Researcher: The target is a polymerase nucleotidyl transferase domain-containing protein from Clostridium, possibly just one domain of it.

Its sequence: MVLRGFDFEDKDNIIALALFGSYNTKSWIENKSDIDILVLLNERRGVSFEFHVEDKLIPLLQEFYKYDNIQLTFLYINEFDSIFARCYIDSKDKVIFDIDKEIDFRLYVNKYLRNNEWLDTLLKEDTELIRRGY

The starting 70-residue minibinder: PPKLTLAELIALYDRVREENTAEAYDALYRFFEEQEREHGGQYSPADPAYLTRLIRKAERYRDKLRRLEQ

This is the structural model for those sequences.
Amino acid sequence: MVLRGFDFEDKDNIIALALFGSYNTKSWIENKSDIDILVLLNERRGVSFEFHVEDKLIPLLQEFYKYDNIQLTFLYINEFDSIFARCYIDSKDKVIFDIDKEIDFRLYVNKYLRNNEWLDTLLKEDTELIRRGY
Amino acid sequence: PPKLTLAELIALYDRVREENTAEAYDALYRFFEEQEREHGGQYSPADPAYLTRLIRKAERYRDKLRRLEQ
């Protein structure tokens, strides 16, 4: 099954879903591994909202994949510095419900990754130069 | 001592998500242990099922993050 074919009712605050982790790779072990889904959300509405999304989506995804061990990981549009944002960018199986916000997210994440690589290099050089003598 | 509020619990959960450190998880678990000790396990301002679900959610998040960092 490909996530792009998945659909459901009431997409309020949900920008996209993305498959990540080991599913569809050689590392995935049927009946032991989980199927990991990133849920990209627009606004923080508290943990109760995340529970509401879990209560709605997990049963639908279990039926969609014919698999019980579905795990949701929530990612917010302002968390472009999260390791899960990188997982989202690298995902090859997504379904997008709010195209404009998803594009904005990808642009922010890619900008962060470029700046972080540059900044990390600069900080390592500064640290080595400053800490040469304690 | 004041009863646990949902706002305080959400702040501890958000700290786990932001910091993702052993210290953040310990703060969350210690907070629950203190509520159980001080209030006999019946003085959570949040539904006990809600609190349990929140803890398991935090644990799953930590485990996923740990796997990605390996």

What is the site like?

Modeller: It offers hydrophobic side chains (V47, F51, I83, F84), acidic ones (D36, E50, E54, D55) and a strand including Q71 to F74. The binder meets it with helices 1 and 3. All structures and outcomes here are computed, not measured.

Researcher: What happens with K to P at position 3 and K to R at position 64?

Modeller: The design far outperforms the start in silico, and both mutations stay. Binder loop position 3 makes no steady contact either way. In helix 3, R64 keeps lysine's salt bridge to target D36 and contact with F84, adding F20. Binder Y61 gains a hydrogen bond to the target's F74 backbone. Neither mutation can be credited alone.

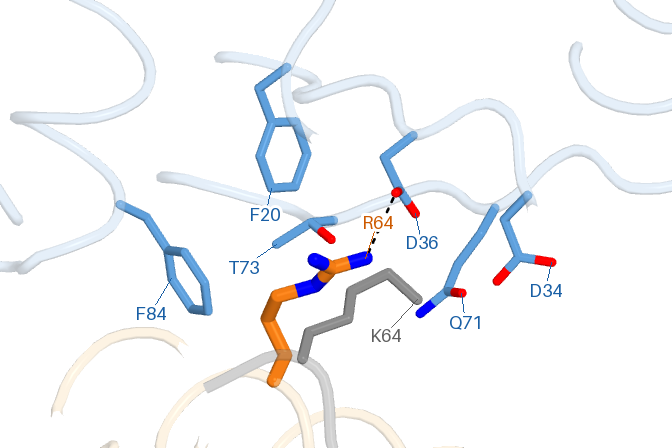
K to R at position 64 near target F20, D36 and F84, with the old side chain gray, the new orange and target residues blue. Only one of the repeated predictions is pictured each time, with dashes for its possible hydrogen bonds; the description keeps to bonds found in a majority of the models.

Researcher: And T to I at position 52?

Modeller: It falls far behind the best design so far in the prediction. Neither residue at this helix 3 position steadily touches the target, yet binder R17 loses a salt bridge to target E50, and Y61 its backbone bond. The effect seems indirect.

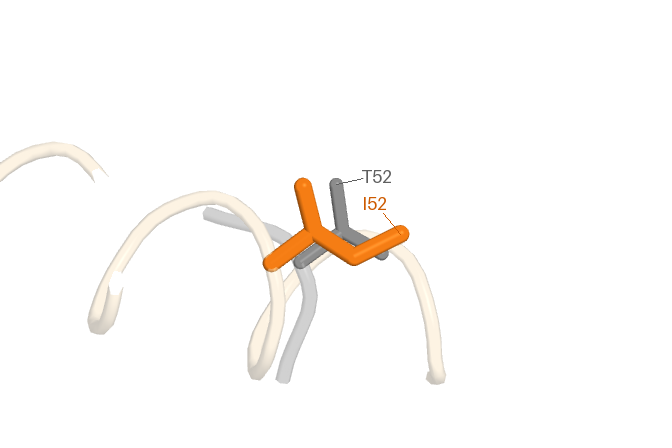
T to I at position 52, with no target residue close enough to draw.

Researcher: R to Q at position 53?

Modeller: That is far less likely to bind, by the model, and has no reliable placement. In helix 3, R53 lies against target F51, hydrogen-bonds to its backbone and pairs with E54 and D55. Shorter, neutral glutamine cannot form those salt bridges, a plausible cause.

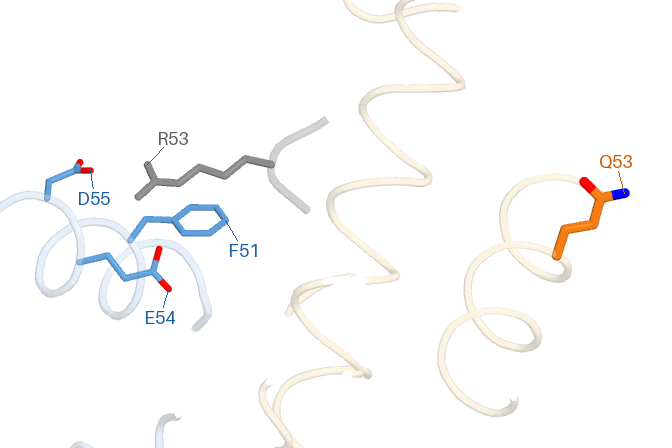
R to Q at position 53, overlaid on the earlier pose, near target F51, E54 and D55.

Researcher: Y to M at position 50?

Modeller: The score is about level, so tyrosine stays. Methionine keeps this helix 3 position against target F51 but drops the hydrogen bond to S48, which appears dispensable.

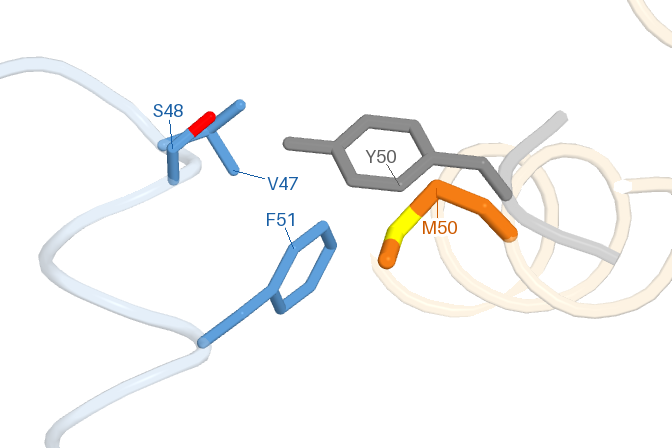
Y to M at position 50, near target V47, S48 and F51.

Researcher: L to V at position 68, with E to K at position 69?

Modeller: The pair is computed to be strongly unfavorable. Late in helix 3, V68 keeps leucine's target partners I83, F84 and C87 and adds F20, while position 69 still only grazes I83. But the binder shifts: R67 pairs with target D36, and helix 1 residues Y13 and D14 lose contacts around target G46 and V47, perhaps the real cost.

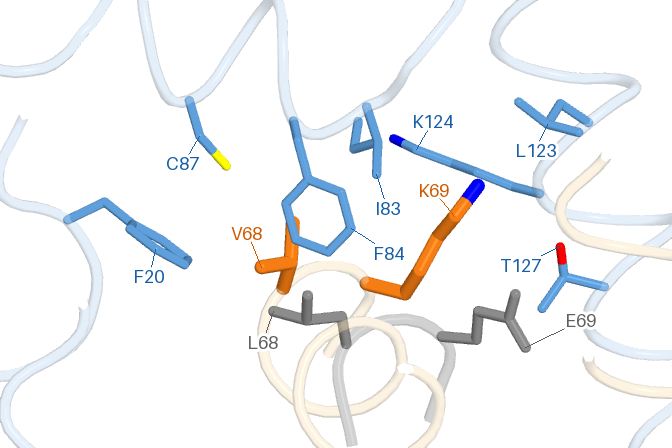
L to V at position 68 and E to K at position 69, near target F20, I83, F84 and C87.

Researcher: Y to H at position 13, with L to A at position 65?

Modeller: This design is far inferior by the score, and its placement is uncertain. The original Y13 covers target V47, and L65, in helix 3, covers F84. Both replacements offer less hydrophobic surface, so either could be responsible.

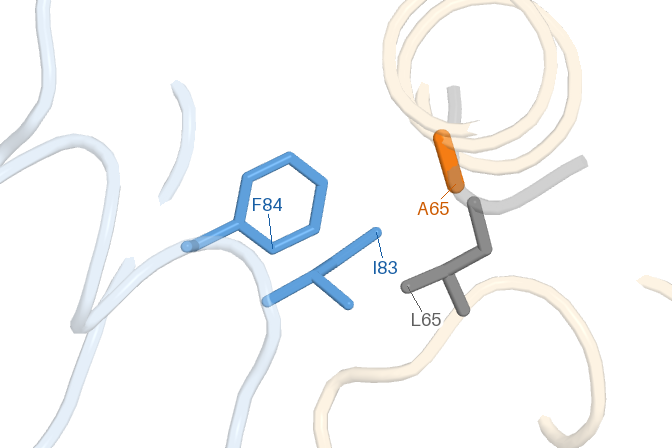
L to A at position 65, near target I83 and F84.

Researcher: R to Y at position 60?

Modeller: It comes out ahead in the prediction and becomes the best design so far. Arginine here in helix 3 rests on target Q71. Tyrosine also lies against T73 and hydrogen-bonds to it, while binder K57 gains bonds to Q71 and the L72 backbone. A ring with a hydroxyl seems to suit this strand, although binder R17 loses target Y76 and E79, and Y50 loses S48.

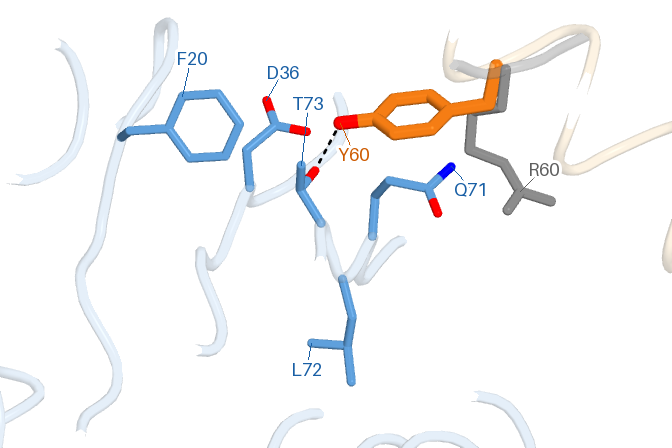
R to Y at position 60, near target Q71, L72 and T73.

Researcher: R to S at position 17, with E to R at position 59?

Modeller: The prediction hardly moves, and neither is kept. Serine in helix 1 gives up bonds to target E50 and the F74 backbone, but also removes a positive charge near target R44, which may compensate. Position 59, in helix 3, makes no steady contact either way.

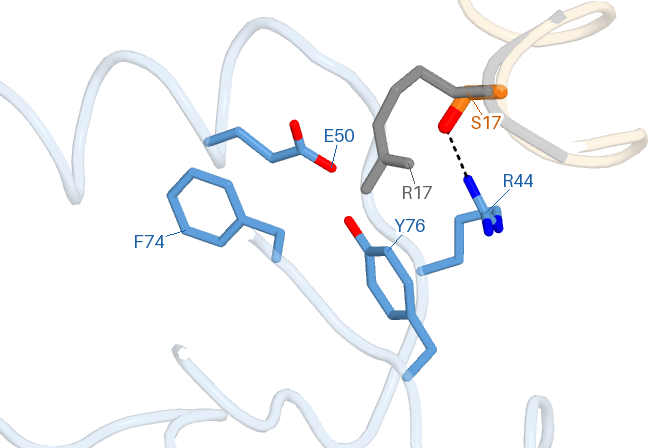
R to S at position 17, near target R44, E50 and F74.

Researcher: L to F at position 65, L to D at position 68 and E to D at position 69?

Modeller: Together they underperform in silico. Binder F65 adds target I83 to its F84 contact, but D68 keeps only I83, losing F84 and C87, and D69 makes no steady contact. A charge probably suits that hydrophobic patch poorly, though this design doesn't isolate it.

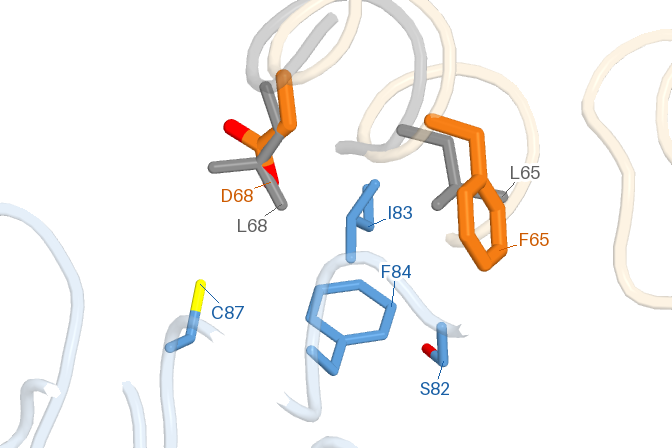
L to F at position 65 and L to D at position 68, near target I83, F84 and C87.

Researcher: N to I at position 20, R to E at position 53 and E to M at position 69?

Modeller: By the model, binding is far less likely, with no dependable pose. The original loop residue N20 and E69 only brush the target. Binder E53 would face the acidic E54 and D55, making repulsion a suspect.

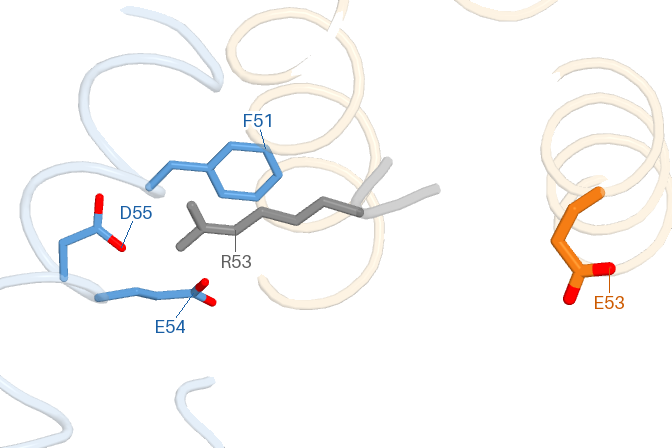
R to E at position 53, overlaid on the earlier pose, near target F51, E54 and D55.

Researcher: E to I at position 18, N to M at position 20 and L to F at position 65?

Modeller: That design trails far behind in the prediction. In helix 1, I18 nearly loses glutamate's contact with target R44, while M20 settles against E79 and F65 adds I83. Removing an acid beside R44 may hurt, but the contacts don't clearly explain the drop.

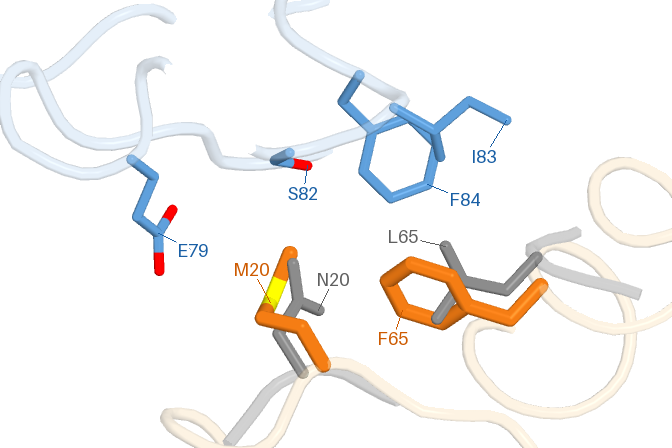
N to M at position 20 and L to F at position 65, near target E79, I83 and F84.

Researcher: N to S at position 20, R to Y at position 53 and Y to N at position 61?

Modeller: These are computed to be highly unfavorable, with no trustworthy placement. Position 20 has little contact to lose, but the design removes both R53's charge and the Y61 ring that sits on target F84 and bonds to the F74 backbone.

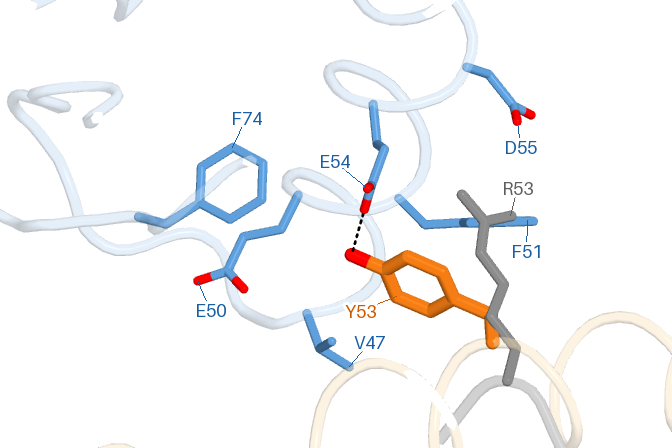
R to Y at position 53, near target F51, E54 and D55.

Researcher: Y to F at position 50?

Modeller: It roughly ties in silico and isn't kept. Phenylalanine meets target F51 as tyrosine does, again suggesting the hydroxyl is optional.

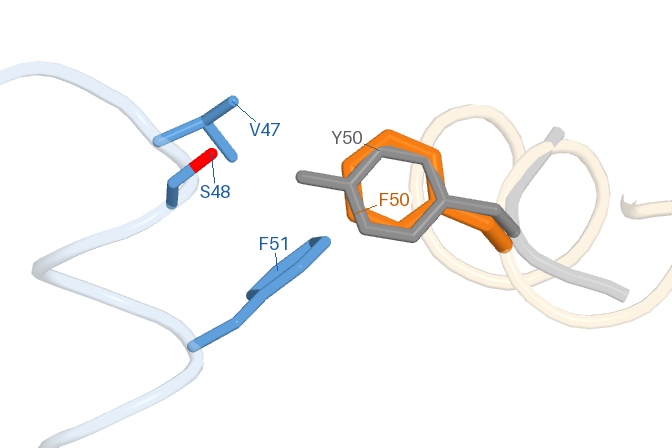
Y to F at position 50, near target V47, S48 and F51.

Researcher: R to W at position 53?

Modeller: It is far inferior by the score, and the pose is unresolved. Tryptophan might cover target F51 but cannot form salt bridges with E54 and D55. Every replacement tried here lacks the positive charge.

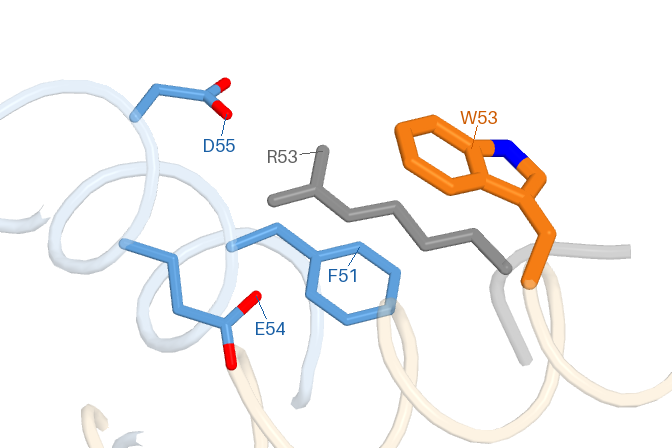
R to W at position 53, overlaid on the earlier pose, near target F51, E54 and D55.

Researcher: K to R at position 57, with Y to F at position 61?

Modeller: They underperform by a wide margin in silico. In helix 3, R57 keeps target E54 and adds E50, F51 and F74, but loses lysine's bonds to Q71 and the L72 backbone. F61 touches T73 and F84 but lacks the hydroxyl to bond with the F74 backbone. Those strand bonds may matter more than the added contacts.

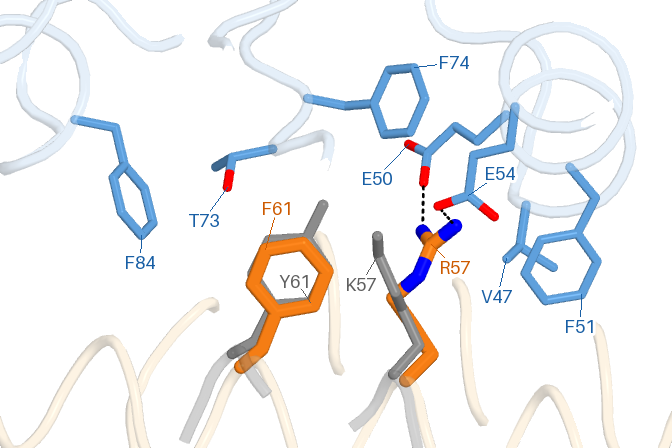
K to R at position 57 and Y to F at position 61, near target E50, E54, F74 and F84.

Researcher: P to L at position 48, R to K at position 64 and R to E at position 67?

Modeller: This design is superior by the score, and all three carry forward. The restored K64 keeps target F20, F84 and D36. Binder Y60 gains a hydrogen bond to D36 and Y61 takes over its packing against T73, while K57 loses Q71. Positions 48 and 67 make no steady contact. Removing proline might steady helix 3, but the cause isn't isolated.

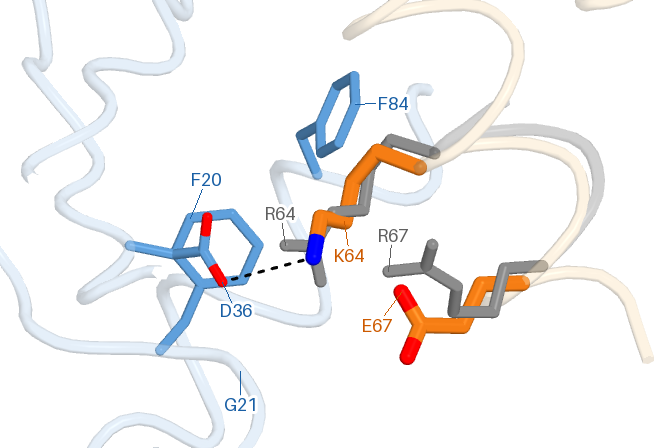
R to K at position 64 and R to E at position 67, near target F20, D36 and F84.

Researcher: Y to E at position 50, with L to V at position 54?

Modeller: It comes out behind in the prediction. Binder E50 still touches target F51, while the shorter V54 keeps F51 but loses V47. Poorer hydrophobic cover from either mutation could explain it.

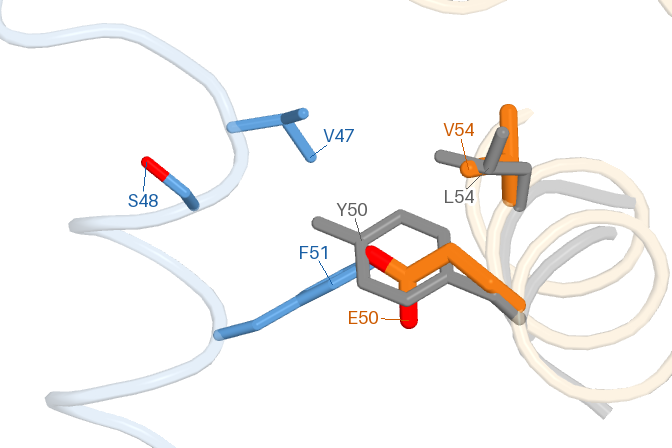
Y to E at position 50 and L to V at position 54, near target V47, S48 and F51.

Researcher: Which design is best overall?

Modeller: The one differing from the start by P3, L48, Y60 and E67. It far outperforms the start in silico, with a confidently predicted interface.

Its sequence: PPPLTLAELIALYDRVREENTAEAYDALYRFFEEQEREHGGQYSPADLAYLTRLIRKAEYYRDKLRELEQ

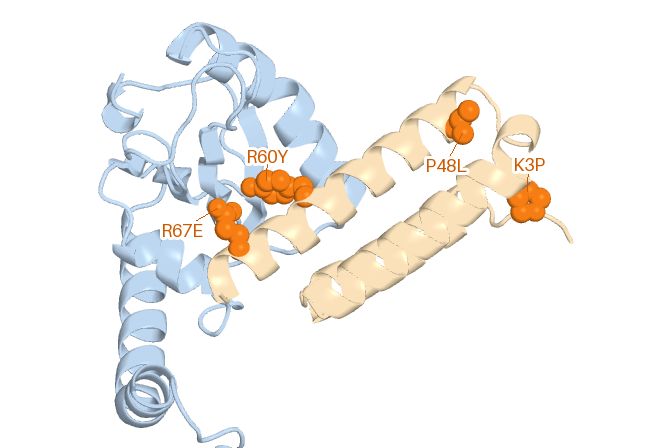
The final complex, with the target pale blue, the binder pale orange and changed side chains as orange spheres.

Researcher: What does this target want from a binder?

Modeller: The predictions favor arginine at binder position 53, facing target E54 and D55, and lysine or arginine at 64, facing D36. Along the target's strand they favor Y60 and, with less direct evidence, K57 and Y61, all making hydrogen bonds. Hydrophobic cover comes from binder Y13 and L54 on target V47, and L65 and L68 around F84. Position 50 accepts tyrosine, phenylalanine or methionine.

They argue against losing the charge at 53 or placing isoleucine at 52, and, from combined mutations only, against shrinking those hydrophobic side chains or putting acids at 50 or 68.